# Nanobody designs against a TetR-type protein from Bacillota

The target is an HTH TetR-type domain-containing protein from Bacillota, possibly represented here by a single domain. The site is a largely helical surface that mixes polar, charged and hydrophobic side chains. All structures and binding outcomes below were predicted by computation, and none was measured in an assay.

Target sequence: MSEIDKRQIILDSAFQVFMKKGFHNAKMTDVAEYAGIGKGTIYEYFDSKKTLFEESFINNLEIGYNDIRTIFESESCFKEKLSQYLIFKYNCWSVQSSLAENFLAQGELVPKRIKESLMGYMIKYYNHLSKLVNQGINEMVLKENVDTEIMVSCIMGISNNYLGIKVLFKKENEIDYEKIINSLLCGFGK

Starting nanobody: QVQLQESGGGLVQPGGSLRLSCAASGRIEGNYNMSWFRQAPGKEREFVAVALRYLGLTFYADSVQGRFTVSRDDAKNTVYLQMNSLKPEDTAVYYCAIKIFRNAETSETYWGQGTQVTVSA

This is the structural model for those sequences.
Amino acid sequence: MSEIDKRQIILDSAFQVFMKKGFHNAKMTDVAEYAGIGKGTIYEYFDSKKTLFEESFINNLEIGYNDIRTIFESESCFKEKLSQYLIFKYNCWSVQSSLAENFLAQGELVPKRIKESLMGYMIKYYNHLSKLVNQGINEMVLKENVDTEIMVSCIMGISNNYLGIKVLFKKENEIDYEKIINSLLCGFGK
Amino acid sequence: QVQLQESGGGLVQPGGSLRLSCAASGRIEGNYNMSWFRQAPGKEREFVAVALRYLGLTFYADSVQGRFTVSRDDAKNTVYLQMNSLKPEDTAVYYCAIKIFRNAETSETYWGQGTQVTVSA
Repeated sequence: MSEIDKRQIILDSAFQVFMKKGFHNAKMTDVAEYAGIGKGTIYEYFDSKKTLFEESFINNLEIGYNDIRTIFESESCFKEKLSQYLIFKYNCWSVQSSLAENFLAQGELVPKRIKESLMGYMIKYYNHLSKLVNQGINEMVLKENVDTEIMVSCIMGISNNYLGIKVLFKKENEIDYEKIINSLLCGFGK
Repeated sequence: QVQLQESGGGLVQPGGSLRLSCAASGRIEGNYNMSWFRQAPGKEREFVAVALRYLGLTFYADSVQGRFTVSRDDAKNTVYLQMNSLKPEDTAVYYCAIKIFRNAETSETYWGQGTQVTVSA
């Protein structure tokens, strides 16, 4: 097994352990047992639990972004891409809830490296959503004079706030993606 | 140098089922996603299904939703497409694609040679 393969196995295993036990309760031995490798091997790649946690979360953010690129870069139409994006972002709330439970609810700051990575991906999502809005204009699903920045901001507000509120209040079964898309089209459509 | 091998196509009656598989071989470094597309005679190639890595999410074209199921076996670098309740409109060459992510800005897509699915009485 190559050095790259071992590092990736450790990152994937660490993420699963941290999501299950939380940062404070998880131990390096838990990661070693989950990955099927020796604890000493983990220390060859990562000097601390904090570093392993940070890098496992950043690696997970990259996996999610690659999946979102698969959606945005597909040959699907505007409505399909928007629906898939919203469903994807709803499912991302499990990761955000874990950060809140591990740090914010305990009066702790989210690690700086995780915050910086989240901000970097937010900019990338904005750029992809701008292209998606332009696709909607080209498909004549959206008006030609739609303000792209305003519409992207509305989409991001739904994914970052409306969906989060539904998760927070345990009302996930009320999410109707077609209704969300139709509401946006009524405001910005022909 | 990635090679894709589709299998499981054939002739089936309307209402029947088929299971397609696609195995990726060669040097696969990094994260990747695998998808199914299809192309009917005289038509453009269209998206069918994708199995994403993140949280095990799957997406389908509207025309196959509820009838087709995509799944992946990462240990074998293989993607499957279970096709149920087949209709004559599903007749097409089915293609497997793999998208390999090199970094945040670059990716590579490789296509299989396709497998024929024919749905007729």

Numbering is sequential along each chain and follows no antibody scheme. Residues belong to the nanobody unless labelled as the target's. Each design was built on the current lead, the best design up to that point, and compared with it.

## 1. N33→I

N33, in CDR1, hydrogen-bonded to target D67 and T70. Its replacement was predicted to be harmful and was dropped. Isoleucine merely packed against target D67, and L52 lost contact with target T70, although N31 reached target I63. Losing the amide's hydrogen bonds was the likely cost.

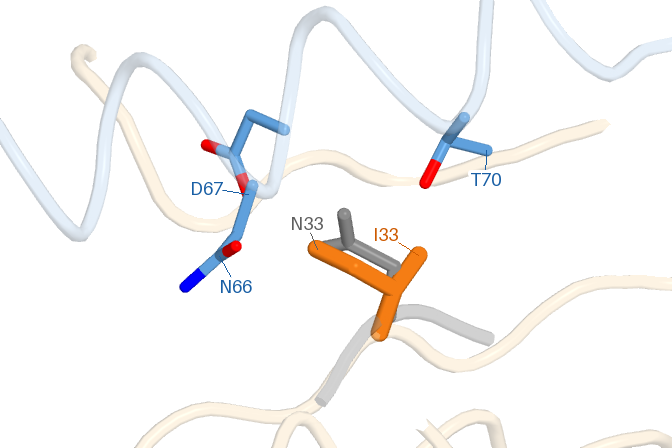
N33→I beside target N66, D67 and T70, with the old side chain gray, the new one orange and target residues blue. Here and below, any dashes link polar atoms that lie close in one sampled model; the text follows the consensus of the predictions, so the two can differ.

## 2. F59→Y and T106→S

F59, in CDR2, packed against target I71, Q84 and I87, while T106, in CDR3, only grazed target R69. The design scored far below the current lead and gave no reliable pose. A tyrosine hydroxyl may fit poorly in this largely hydrophobic patch, but the two effects could not be separated.

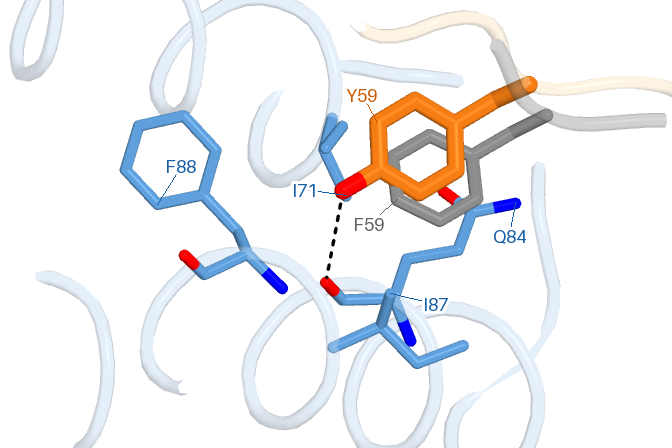
F59→Y with target I71, Q84, I87 and F88.

## 3. L52→R and Y54→T

Both positions lie in CDR2. L52 rested on target D67, T70 and I71, and Y54 spanned target N60, I63, G64, D67, F88 and C92. The pair was predicted to be very harmful, leaving no credible complex. Crowding by the charged arginine, loss of the ring, or both could have been responsible.

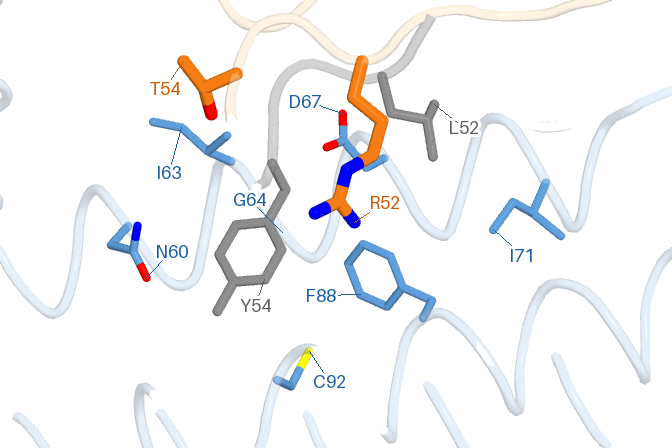
L52→R and Y54→T overlaid on the earlier pose, near target N60, I63, D67, I71 and F88.

## 4. K99→R

K99, in CDR3, formed a salt bridge with target E73. The replacement was predicted to be harmless but no improvement, so lysine stayed. Arginine kept the bridge while approaching the like-charged target R69. Elsewhere, new backbone hydrogen bonds to target E80 and Q84 appeared and L52 left target T70, so gains and losses may have cancelled.

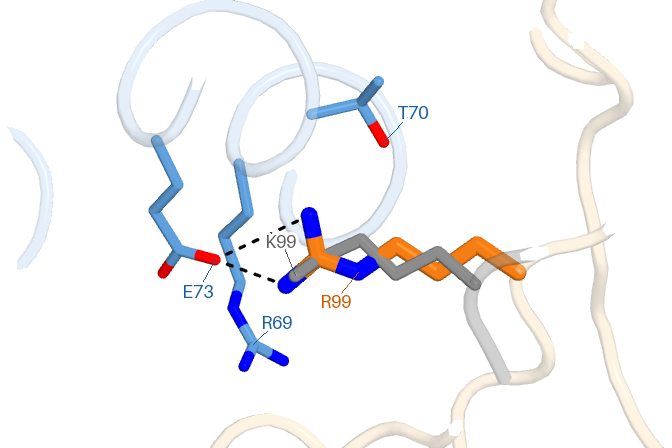
K99→R with target R69, T70 and E73.

## 5. V50→D and K99→R

V50, in CDR2, lay at the edge of contact with target T70, and K99 paired with target E73. This design scored far below the current lead, and its placement was uncertain. Because K99→R alone had been tolerated, the aspartate was the probable cause, perhaps by burying a charge.

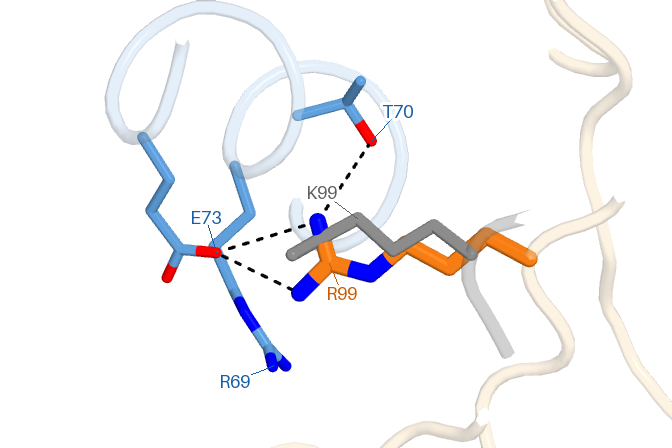
K99→R, from the design also carrying V50→D, with target R69, T70 and E73.

## 6. L52→N and Y54→H

L52 contacted target D67, T70 and I71, while the Y54 ring stretched from target N60 to C92. Replacing both was predicted to be very harmful, and no dependable pose emerged. Both side chains became more polar, which may have weakened packing, but this design alone could not assign the loss.

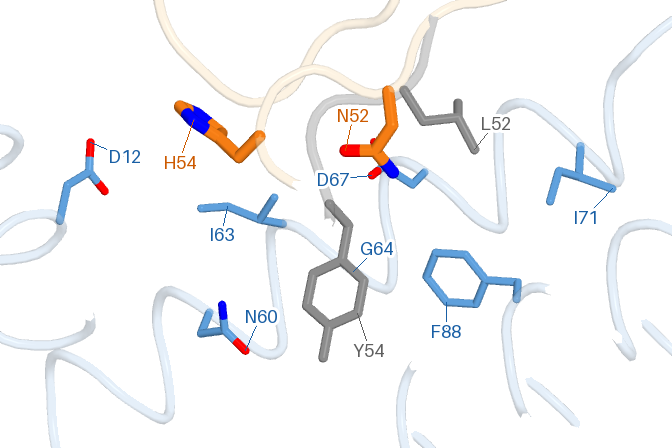
L52→N and Y54→H overlaid on the earlier pose, near target N60, I63, D67, I71 and F88.

## 7. Y54→H

Besides its broad packing, Y54 made a backbone hydrogen bond to target D67. Histidine alone scored above tyrosine, and this design became the current lead. H54 kept that bond, packed on target N60 and I63, and added a hydrogen bond to target N60, which plausibly offset its smaller footprint. The result also implicated L52→N in design 6.

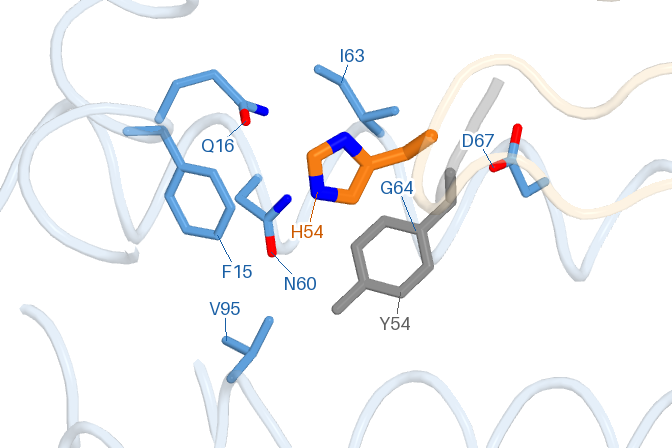
Y54→H with target N60, I63, G64 and D67.

## 8. F59→S

In the current lead, F59 lay against target Q84 and I87. Serine was predicted to be very harmful, with no trustworthy binding mode. Such a small, polar side chain probably left the hydrophobic patch uncovered.

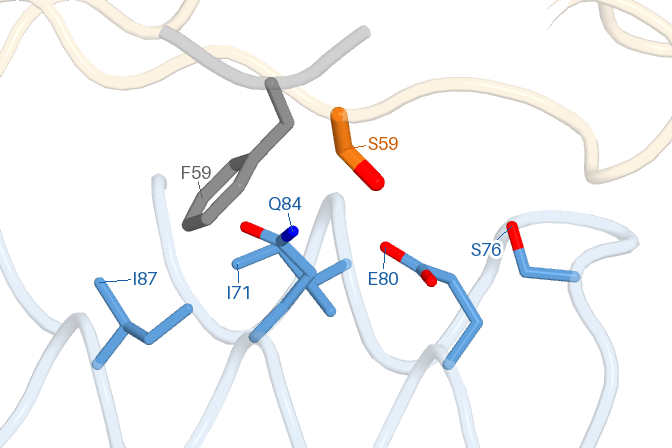
F59→S with target I71, E80, Q84 and I87.

## 9. N31→L and L57→I

N31, in CDR1, touched target I63 and N66, and L57, in CDR2, packed on target F88 and N91. Together the replacements were predicted to be helpful, and both were carried forward. L31 contacted target E62 and I63, while I57 kept leucine's partners. Better hydrophobic packing on target I63 was one possible reason, though neither replacement was tested alone.

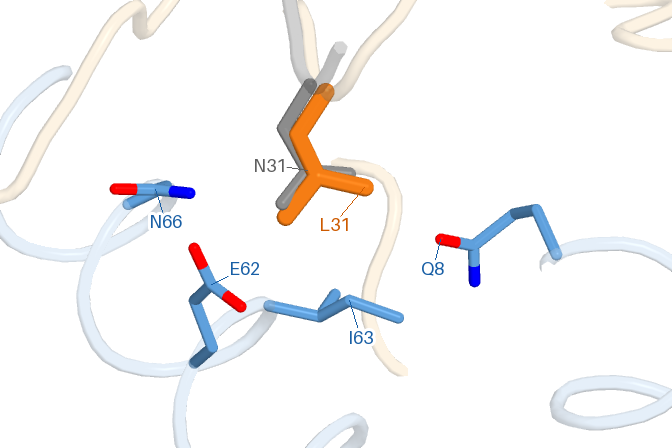
N31→L with target Q8, E62, I63 and N66.

## 10. R53→Y and T106→I

R53, in CDR2, formed a salt bridge with target D12, packed on target I63 and hydrogen-bonded through its backbone to target D67. T106 skimmed target R69. The design scored far below the current lead and could not be placed reliably. The rigid ring may have crowded the site, or isoleucine may have disturbed CDR3.

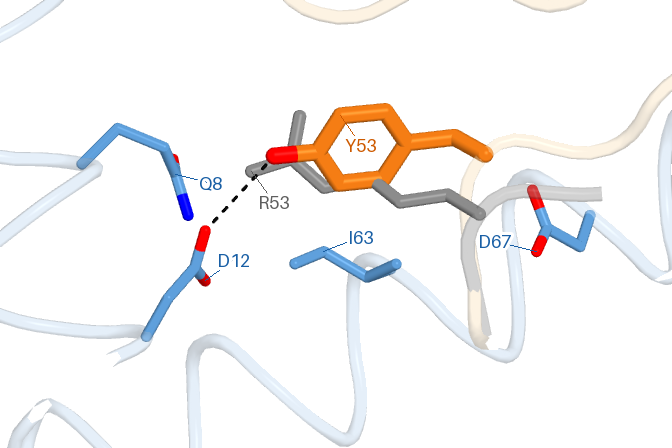
R53→Y with target Q8, D12, I63 and D67.

## 11. K99→T and T106→D

K99 packed on target T70 and bridged to target E73, while T106 remained marginal to target R69. These replacements were predicted to be very harmful and yielded no convincing complex. Removing a positive charge and adding a negative one near target E73 offered a plausible joint explanation.

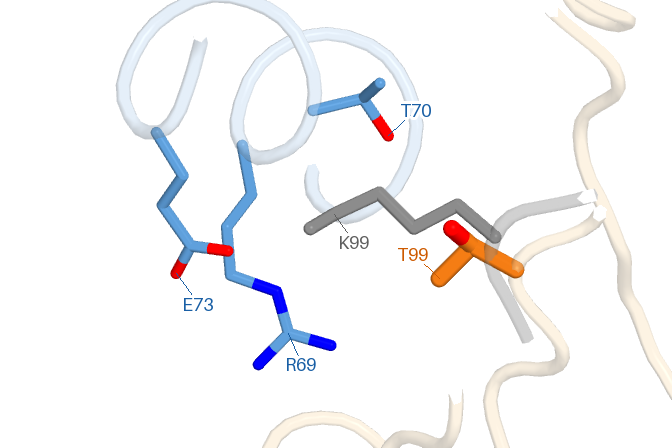
K99→T with target R69, T70 and E73.

## 12. L55→F and A104→P

L55, in CDR2, touched target N91, and A104, in CDR3, touched target K124. The design scored below the current lead and was set aside. F55 extended its packing to target C92 and V95, whereas P104 only brushed the target. New contacts also formed with target I4 and R69, so the contacts did not readily explain the decline. Proline may have strained the loop.

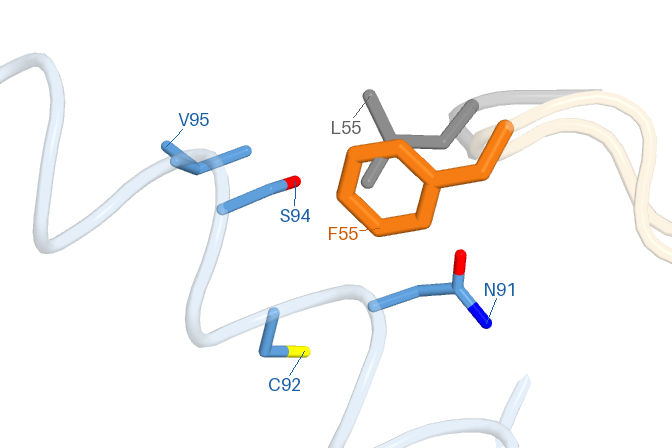
L55→F with target N91, C92, S94 and V95.

## 13. R53→S and F101→M

R53 contacted target D12, I63 and D67, and F101, in CDR3, lay across target N66 and R69. The pair was predicted to be very harmful, and the pose became unreliable. Serine offers little packing surface and methionine lacks a flat ring, so either could have loosened the interface.

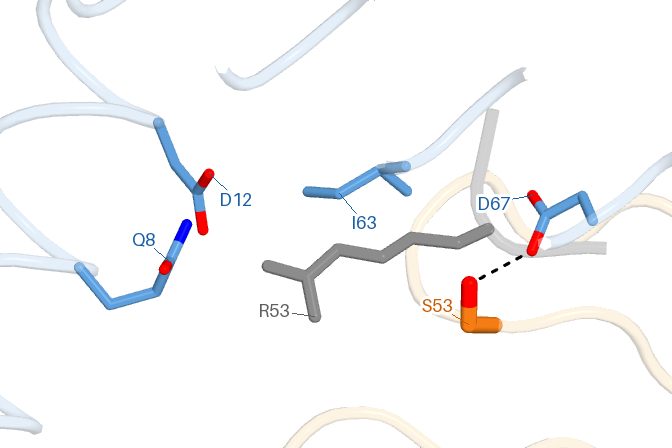
R53→S with target Q8, D12, I63 and D67.

## 14. R53→T and F59→L

R53 held its salt bridge to target D12, and F59 covered target I71, Q84 and I87. This design scored above the current lead and took its place. T53 gave up the bridge but kept target I63 and D67 as partners, and L59 retained all of phenylalanine's. Framework R45 gained a salt bridge to target E75 and F47 packed on target E80, while L31 lost its contacts and L55 left target N91. The smaller side chains may have let the nanobody reseat, although neither could be credited separately.

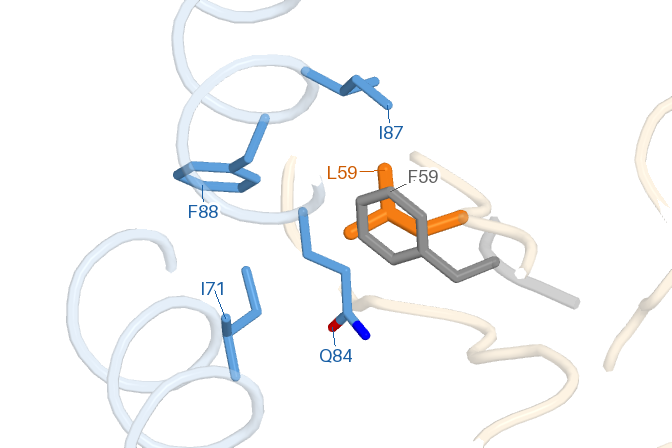
F59→L with target I71, Q84, I87 and F88.

## 15. L52→N and T106→N

L52 now packed on target D67, T70 and F88, and T106 still hardly reached target R69. The design scored far below the current lead, without a dependable pose. As in design 6, asparagine at 52 probably removed needed hydrophobic contact, though N106 may have contributed.

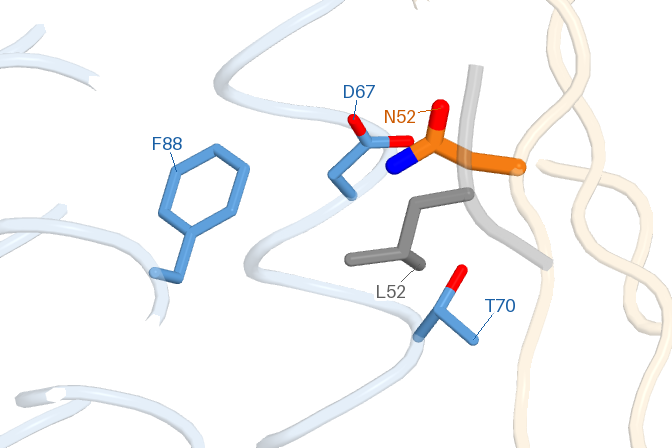
L52→N overlaid on the earlier pose, with target D67, T70 and F88.

## 16. L52→Y

L52, seated against target D67, T70 and F88, was here replaced alone. Tyrosine was predicted to be very harmful, and no well-defined complex formed in the model. Taken with arginine and asparagine, this suggested a snug position intolerant of extra bulk or polarity.

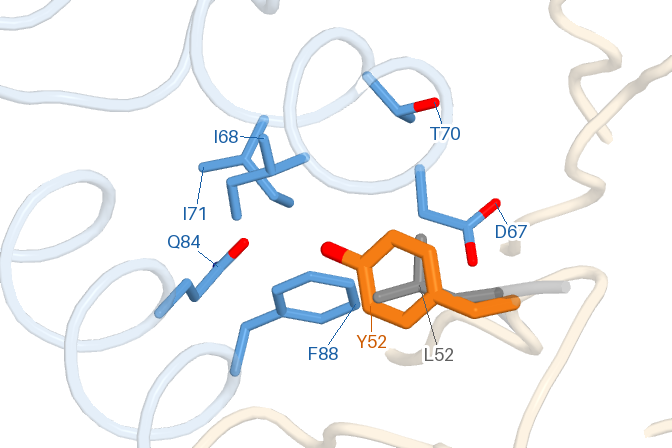
L52→Y with target D67, T70, I71 and F88.

## 17. H54→Y and A104→S

H54 hydrogen-bonded to target N60 and packed on target G64 and F88, while A104 grazed target Y65 and R69. The design scored about level with the current lead, which was retained. Y54 traded that hydrogen bond for packing on target N60, I63, F88 and C92, and S104 stayed peripheral. Histidine's earlier advantage may have depended on its surroundings, or serine may have masked it.

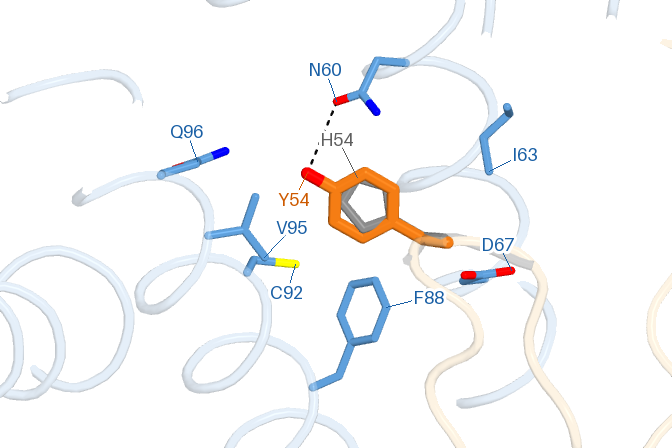
H54→Y with target N60, I63, D67, F88 and C92.

## 18. F101→G and S107→G

F101 packed on target N66 and R69, and S107, also in CDR3, lightly touched target R69 and E73. The two glycines were predicted to be very harmful, giving no reliable placement. They probably both removed packing and made the loop more flexible.

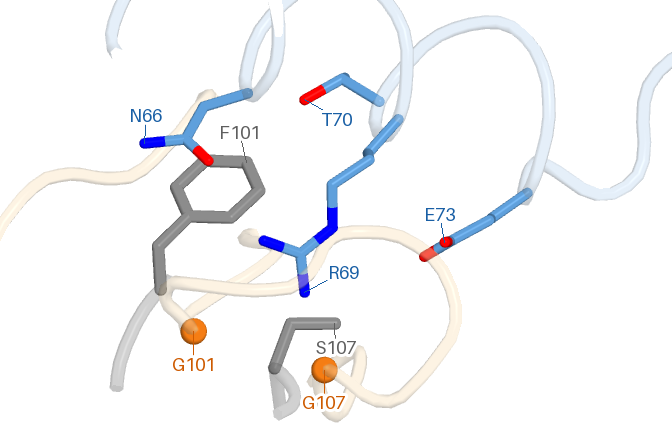
F101→G and S107→G overlaid on the earlier pose, with target N66, R69, T70 and E73.

## The final design and what the target favors

Design 14 was the best overall, carrying N31→L, R53→T, Y54→H, L57→I and F59→L. It scored far above the starting nanobody, and its predicted interface was moderately confident.

Final nanobody: QVQLQESGGGLVQPGGSLRLSCAASGRIEGLYNMSWFRQAPGKEREFVAVALTHLGITLYADSVQGRFTVSRDDAKNTVYLQMNSLKPEDTAVYYCAIKIFRNAETSETYWGQGTQVTVSA

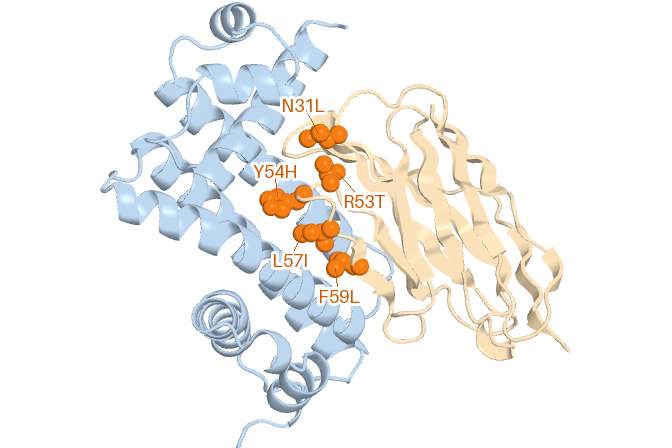
The final complex, with the target pale blue, the nanobody pale orange and side chains that differ from the start as orange spheres.

The predictions favored a hydrophobic CDR2 core: leucine at 52 against target T70 and F88, isoleucine or leucine at 57 near target F88 and N91, and leucine or phenylalanine at 59 over target I71, Q84 and I87. Histidine or tyrosine suited 54, and threonine served at 53 without a salt bridge, with both backbones bonding to target D67.

Around this core, the models favored asparagine at 33 for hydrogen bonds to target D67 and T70, a positive charge at 99 for target E73, and phenylalanine at 101 against target N66 and R69. Framework R45, F47 and W111 extended the final interface toward target E75 and E80.

The predictions argued against polar or bulky residues at 52, serine at 59, isoleucine at 33 and probably aspartate at 50. Every design that replaced F101 or T106 also scored far lower, but each carried a second replacement, so those warnings were less certain.